Editing a nanobody against a Crocinitomicaceae CoA-binding protein

The starting design is a nanobody that sits on a CoA-binding protein from a Crocinitomicaceae bacterium, mainly through CDR3. The effects on binding described here are estimated from computed structures and have not been tested experimentally.

Target, possibly one domain of the protein: MNLAKKNTVLVLGASPNFNRYSYRAVTELNQQNYDVTAVGRRNGDINGIKIHQTIPTAQYDIITVYLNVQNQRLYEQKLIQLKPKRIILNPGAENPSFEKLAHKNGIEVIVACSLVMLSLRNFELKL

Starting nanobody, numbered sequentially along the chain: QVQLVESGGGLVQAGGSLRLSCAASGRLREFIAIGWFRQAQGKEREFVATISSFSDSTYYTNSVKGRFTISRDDATNTVYLQMNSLKPEDTAIYYCAASITFSILLYNSERYYAYWGQGTQVTVSS

Modelled complex:
């Protein structure tokens, strides 16, 4: 039997601190049955989801970013190489120069709060 | 449940002014972009203006720059479109639209607005 799989989501800037928005995003994505990969600086676990310190080689449909602009610079070329369908820059992660670069490479970039999108069951809006 | 209700449309002579209002049943701060589109008879719906909650920046289509002003009032859950120096070509149904996303390159695309009002008619006579 072949079960339909939800989109694969990378959370970039994940934290094992349950007070952080990225922790809550990983939790909520998992609860809504997304295939979630978490990447952050610290090793750890978010409700059974391992936090990787480097981006695993995989296809990701959506990448949601919880990094400020300075920390994003380390990932910008890799994010373009990954060619997701969409990159979401959460509050505090706004990066107009990266938005323009990614769009030139055929990657849709939006500014949005992933938790708001998830609470409204609209995380995949027009994907 | 989110509802957007436009008001303030009507008939006005060229050179006149109207102010459109868009009242939201939810909190405006949950929307990253709230804007206005318009559709003239027999035409495709086109972007008019939007206001972003992240930067409080406003964006306008070229044909309305300097004549139209978009603003918001979070206390009354309302977005306004002040339309001055109206021309017959401004005649259209005006729709309020809201999005939980924003793009600095695609803010004028209706595909990013998930919530829409019913529209209000603006008619500008010569």
């Amino acid at each position: 039997m072949n079960l339909a799989k939800k989109n694969t989501v990378l959370v970039l800037g994940a934290s094992p601190n349950f007070n952080r928005y990225s922790y809550r995003a990983v939790t909520e994505l998992n609860q809504q049955n997304y295939d979630v990969t978490a990447v952050g600086r610290r090793n750890g676990d978010i409700n059974g989801i391992k936090i990787h310190q480097t981006i695993p080689t995989a296809q990701y449909d959506i990448i949601t970013v919880y990094l400020n602009v300075q920390n994003q610079r380390l990932y910008e070329q890799k994010l373009i190489q990954l060619k997701p369908k969409r990159i979401i820059l959460n509050p505090g992660a706004e990066n107009p120069s990266f938005e323009k670069l990614a769009h030139k490479n055929g990657i849709e970039v939006i500014v949005a709060c992933s938790l708001v999108m998830l609470s409204l069951r609209n995380f995949e809006l027009k994907l | 449940q989110v509802q957007l209700v436009e008001s303030g449309g009507g008939l006005v002579q060229a050179g006149g002014s109207l102010r459109l209002s868009c009242a939201a049943s939810g909190r405006l701060r949950e929307f990253i972009a709230i804007g206005w589109f318009r559709q003239a008879q027999g035409k495709e719906r086109e972007f008019v203006a939007t206001i972003s909650s992240f930067s409080d920046s406003t964006y306008y289509t070229n044909s309305v720059k300097g004549r139209f002003t978009i603003s918001r009032d979070d206390a009354t859950n309302t977005v306004y479109l002040q339309m001055n120096s109206l021309k017959p070509e401004d005649t259209a149904i005006y729709y309020c639209a809201a999005s939980i996303t924003f793009s600095i390159l695609l803010y004028n695309s209706e595909r990013y607005y998930a919530y829409w009002g019913q529209g209000t008619q603006v008619t500008v006579s010569s």

In CDR3, F102 forms a backbone-to-backbone hydrogen bond with V111 in a target strand. I100 and T101 cover a nonpolar patch made of target I110, A112, M117 and L120, while I104, L105 and L106 lie along the target helix carrying E99, K100 and H103. Binder R111 and Y112 both engage target E108. From the other loops, I32 in CDR1 rests on target A112, and F54 in CDR2 on target P91 and V111.

Each candidate is made from the baseline, the best design so far, and compared with it. All edits are on the binder.

L105F+Y112D scores far below the baseline. No reliable binding pose emerges, so the new contacts are unknown. Phenylalanine may be too bulky where leucine lay against target K100 and H103, and aspartate puts a negative charge where tyrosine hydrogen-bonded to the acidic target E108.

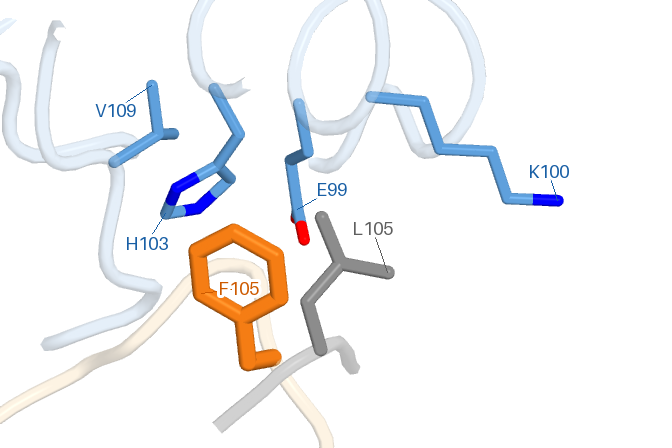
L105F laid onto the earlier design's pose near target E99, K100, H103 and V109, with the old side chain gray, the new one orange and target residues blue. Only one of the repeated predictions is pictured each time, with dashes for its possible hydrogen bonds; the discussion ignores those that don't recur across predictions.

With I100T+T101R, predicted binding is much weaker, and the nanobody again has no dependable placement. Both original residues touched target M117 in the nonpolar patch. Less hydrocarbon at one position and a long, charged side chain at the other plausibly suit that surface poorly.

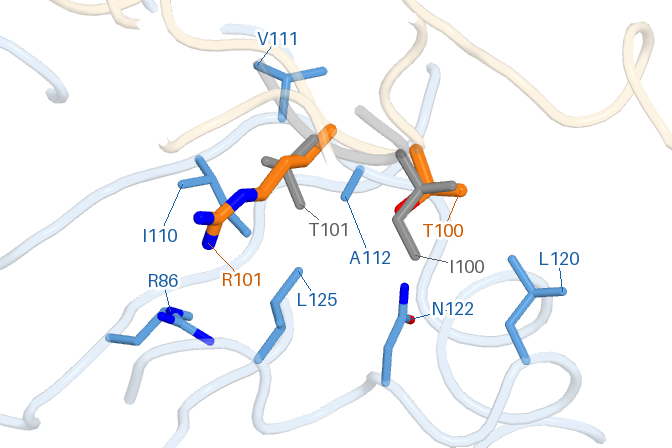
I100T and T101R beside target I110, A112, L120 and L125.

I100Y+I104L gives far lower predicted affinity and leaves the pose uncertain. Tyrosine is much larger than the isoleucine that lay on target M117 and L120. Leucine only moves a branch point in the side chain facing target E99 and K100, but even that could spoil a close fit.

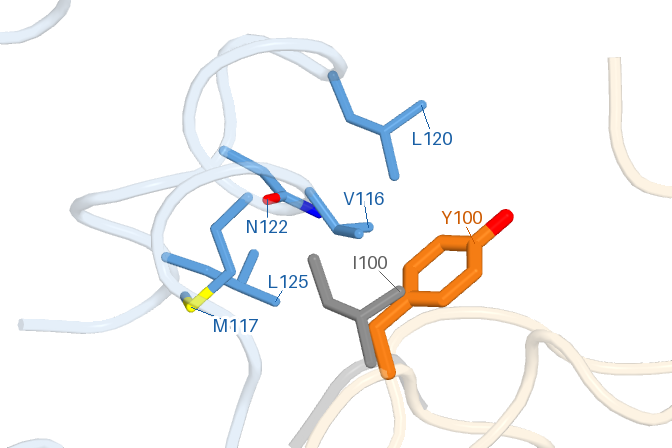
I100Y near target V116, M117, L120 and L125.

F54W+S103P also scores well below the baseline, without a trustworthy pose. Tryptophan enlarges the ring that sat on target P91 and V111. Binder S103 only grazed target H103 and V109, but proline removes a backbone NH and restricts the loop right beside its hydrogen bond to the strand, which may be disruptive.

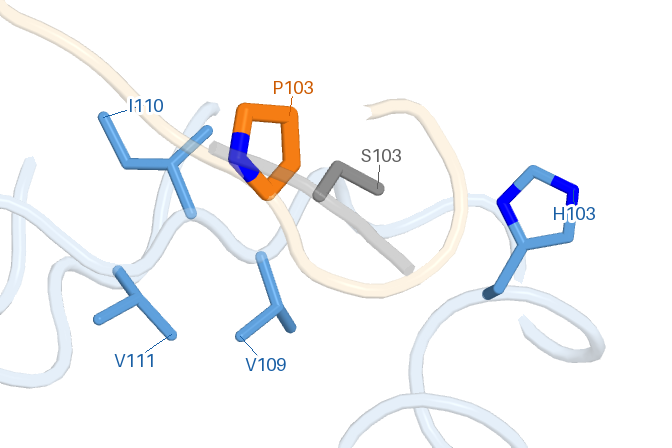
S103P next to target H103, V109, I110 and V111.

Predicted binding drops sharply for F102L+R111T, and the model cannot settle on a complex. Threonine cannot reproduce the binder arginine's salt bridge to target E108. Leucine could in principle keep the backbone bond to target V111, so any cost at binder position 102 would presumably come from losing the ring.

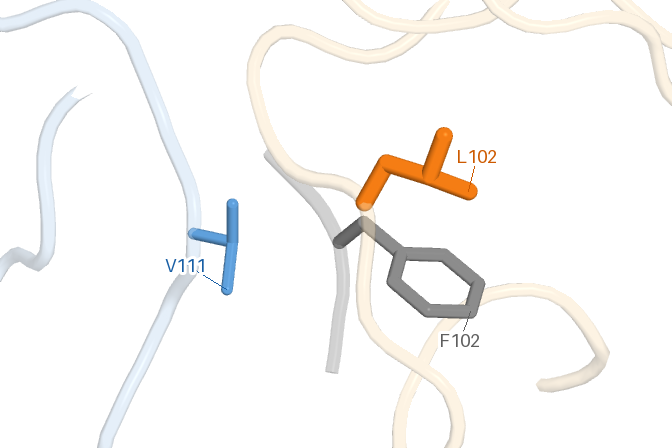
F102L beside target V111.

F54L+F102V has much lower predicted affinity too, with no firm placement. Both phenylalanines met target V111, one by packing and one through its backbone. Smaller aliphatic side chains may leave this region underfilled.

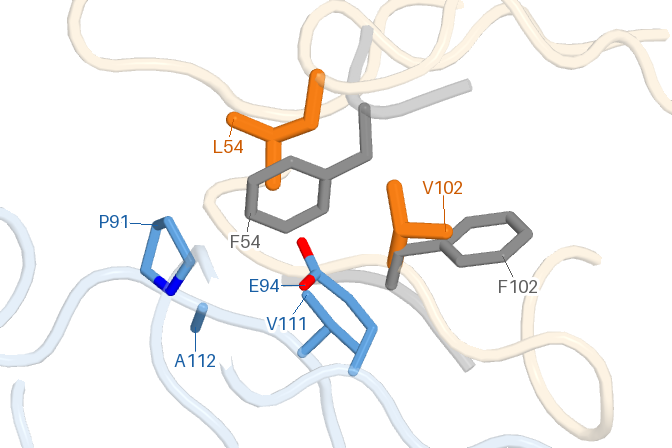
F54L and F102V around target P91, E94, V111 and A112.

E30D+T101V scores above the baseline. The shorter D30 rests against target V116, which the glutamate only brushed. Valine has threonine's shape with a methyl in place of the hydroxyl, a likely advantage on a nonpolar surface. It keeps target I110 and A112 and trades M117 for L125 and L127, while binder I100 also picks up target L125. Both edits carry forward.

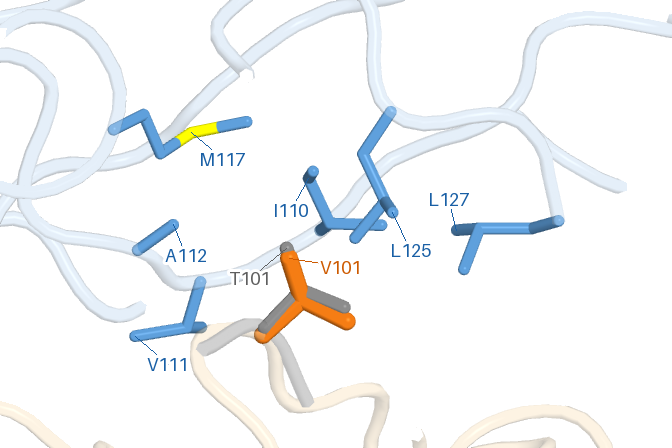
T101V among target I110, A112, M117, L125 and L127.

For I32Y+L105N, predicted binding is weaker. Tyrosine touches target A112 as well as V111, the isoleucine's contact in this baseline. Asparagine stays on target H103 and hydrogen-bonds to the backbone of target E99, but gives up target K100. Elsewhere, binder I100 loses target L125 and binder V101 loses target L127. The gains, which include a bond from binder S103 to the target V109 backbone, apparently do not repay the lost packing.

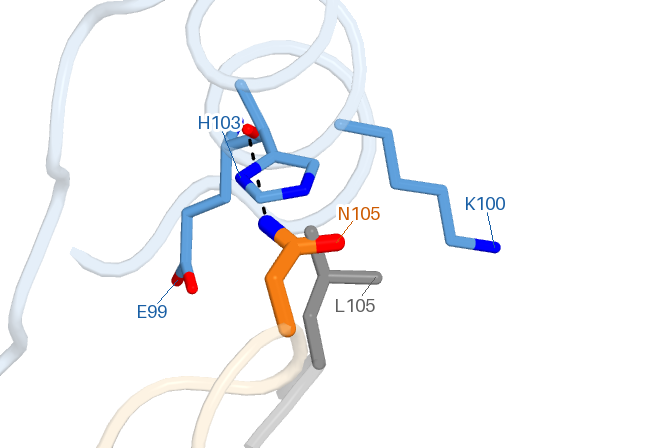
L105N alongside target E99, K100 and H103.

I32L+S103R scores far lower and yields no convincing pose. In the current baseline, binder S103 hydrogen-bonds to target E99, and arginine may be too long for that space. Leucine also reshapes the side chain that lay on target V111, so either edit could be responsible.

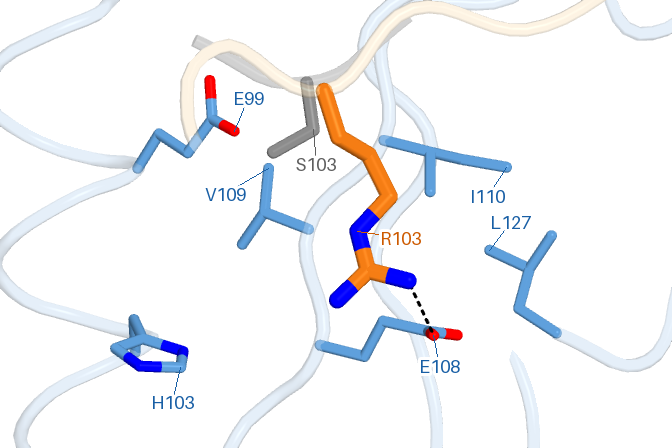
S103R near target E99, H103, E108 and I110.

Predicted affinity is lower with V101T+R111K. Restoring threonine returns binder position 101 to target M117, at the expense of L125 and L127. Lysine touches target K126, where the arginine had no steady partner in this baseline. Binder I100 and Y112 also let go of target L125 and L127 respectively. This supports valine as the better match for the patch, although the lysine edit prevents a clean comparison.

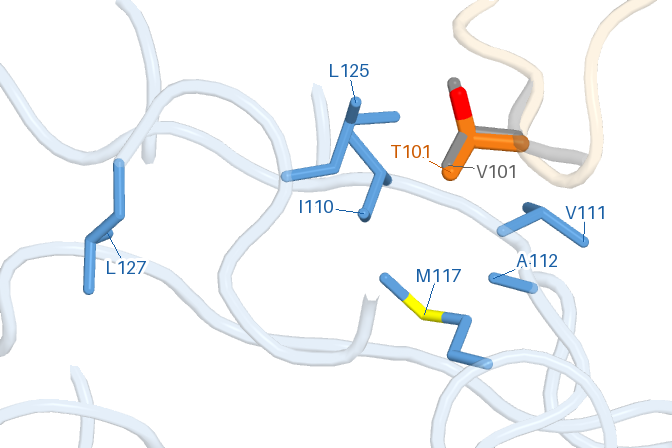
V101T facing target I110, A112, M117, L125 and L127.

F102W+L106Y makes predicted binding stronger. Tryptophan keeps the backbone bond to target V111 and adds packing against that residue. L106 had no lasting contact in the baseline, whereas tyrosine both leans on target H103 and hydrogen-bonds to it. Binder F54 shifts from target P91 to V111. Each larger ring seems to add contact without disturbing the strand pairing, and both join the baseline.

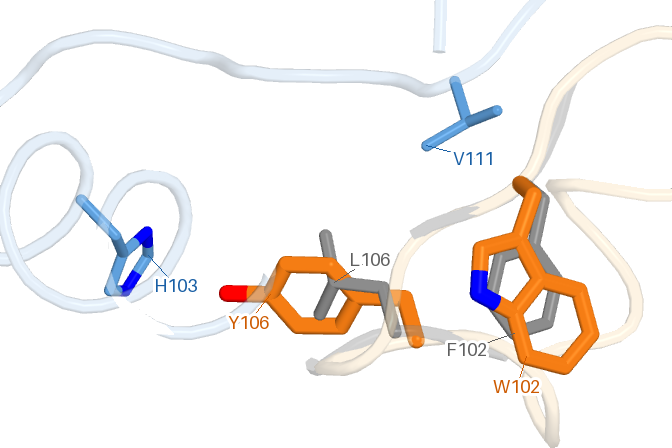
F102W and L106Y with target V111 and H103.

I104R+L105Q falls far below the baseline's score. Arginine makes a salt bridge with target E99, but the isoleucine's backbone hydrogen bond to E99 and its packing on target E99 and K100 disappear. Glutamine keeps target H103 and loses K100, and binder S103 no longer bonds to target E99. An exposed salt bridge competes with water, and it is probably poor compensation for a close fit along the helix.

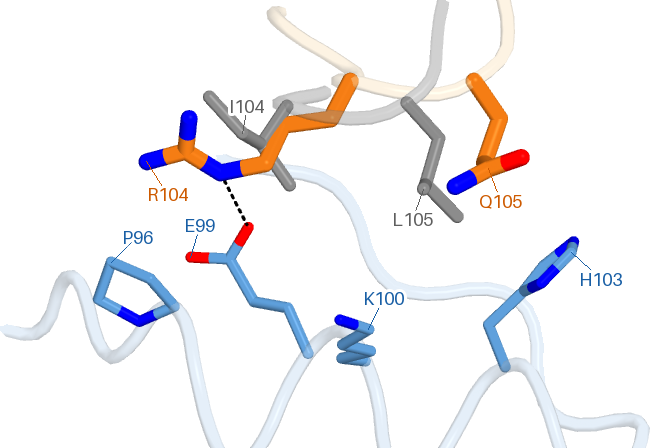
I104R and L105Q against target P96, E99, K100 and H103.

With I32E+Y112I, predicted affinity is much lower. The edited positions keep their partners: target V111 and A112 for the glutamate, and target L127 for the isoleucine. However, a carboxylate against nonpolar residues is likely costly to strip of water. CDR3 also loosens, with binder I100, V101 and S103 losing target L125, L127 and E99 respectively.

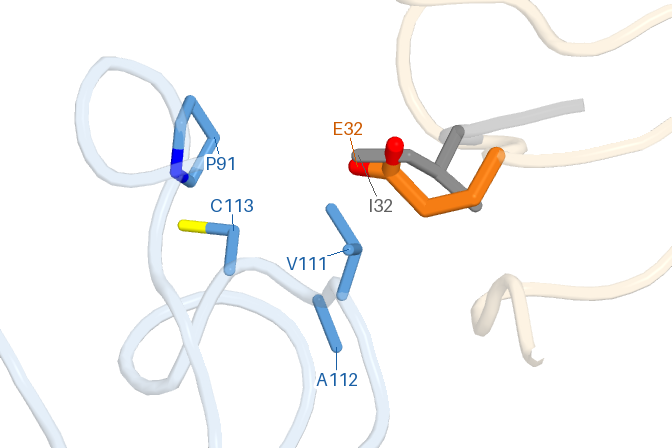
I32E beside target P91, V111, A112 and C113.

L28T+I32M scores higher than the baseline. Methionine keeps the isoleucine's contacts with target V111 and A112, and its flexible, unbranched chain may fit them more easily. Binder position 28 has no persistent contact before or after, but neighboring R27 gains a hydrogen bond to target S119. Meanwhile, binder I100 loses target L120 and L125, and binder V101 loses L125 too, so the contacts only partly explain the gain. Both edits are kept.

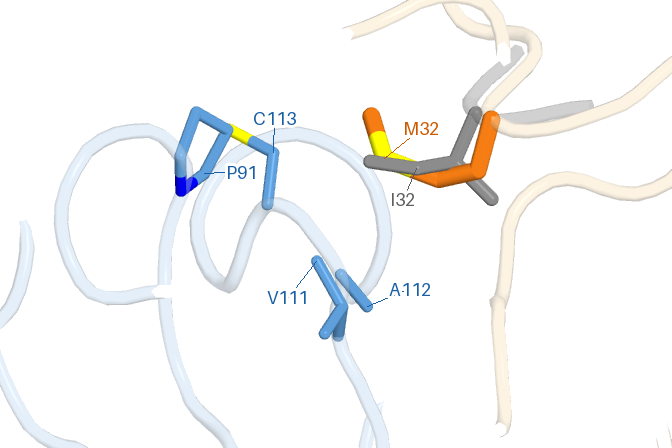
I32M next to target P91, V111, A112 and C113.

Predicted binding is far weaker for S99G+I104R. Arginine touches target P96 and forms a salt bridge with target E99, again giving up the backbone bond and the packing on target E99 and K100. Binder Y106 loses its packing on target H103, and new contacts elsewhere, such as binder Y112 bonding to target E108, do not rescue the candidate. Binder position 99 has no steady contact in either form, though glycine could make the loop floppier.

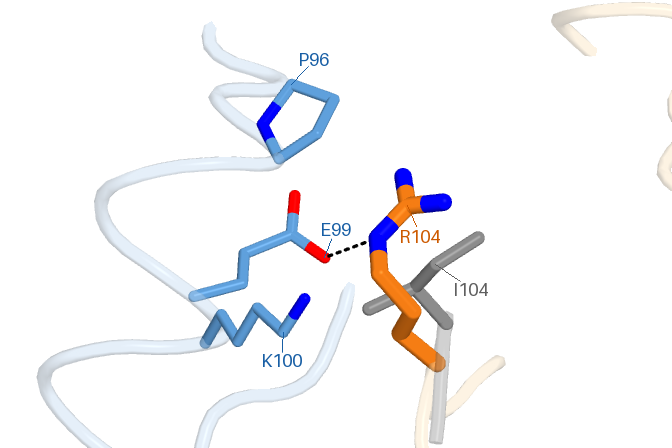
I104R near target P96, E99 and K100.

S103R+I104N scores far beneath the baseline. Arginine exchanges the serine's hydrogen bond to target E99 for a salt bridge with target E108 and contact with target I110, but comes close to the like charge of target R86. Asparagine keeps the backbone bond to target E99 while losing the packing on target E99 and K100. That suggests the backbone bond alone is not enough, though the arginine may share the blame.

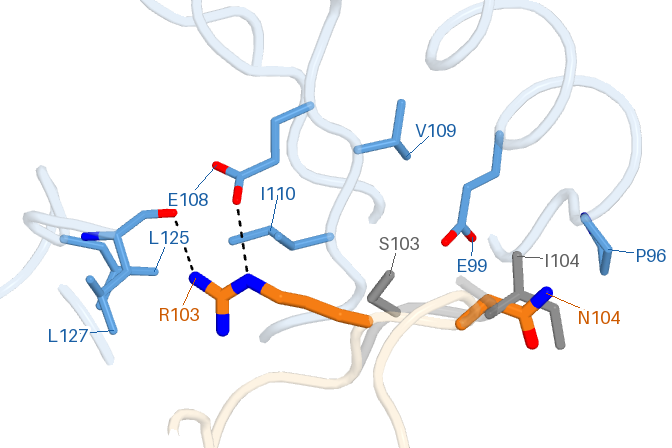
S103R and I104N among target P96, E99, E108 and I110.

The best design overall carries L28T+E30D+I32M+T101V+F102W+L106Y. Its predicted binding is far stronger than the starting design's, and its interface is modeled with confidence.

Final nanobody: QVQLVESGGGLVQAGGSLRLSCAASGRTRDFMAIGWFRQAQGKEREFVATISSFSDSTYYTNSVKGRFTISRDDATNTVYLQMNSLKPEDTAIYYCAASIVWSILYYNSERYYAYWGQGTQVTVSS

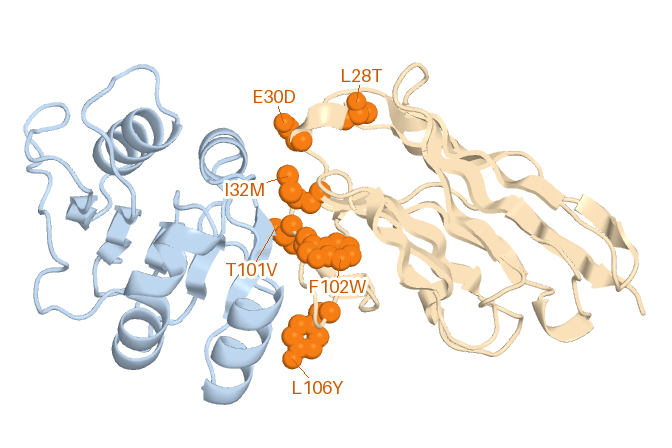
The whole final complex, with the target pale blue, the binder pale orange and side chains that differ from the start as orange spheres.

Since the edits all come in pairs, preferences at single positions are inferences. At the target strand, the predictions favor a backbone hydrogen bond to V111 from an aromatic residue at binder position 102, with tryptophan in the best design. A small nonpolar side chain next door, binder V101, suits target I110, A112 and L127. Binder M32 and F54 add nonpolar cover over target V111.

Along the target helix carrying E99, K100 and H103, the predictions favor a small hydrogen-bonding residue at binder position 103, isoleucine at 104, leucine at 105 and tyrosine at 106. At the edges, binder R27 and D30 meet target S119 and V116, and binder R111 and Y112 rest on target L127.

The things to avoid, going by these predictions, are charged side chains at binder positions 32 and 101, smaller aliphatic ones at 102, arginine or proline at 103, and polar replacements at 104 and 105. Even a conservative swap needs care, since leucine at binder position 32 or 104 appears only in candidates with much weaker predicted binding. Overall, the models favor close nonpolar packing around the strand pairing over new salt bridges that displace existing contacts.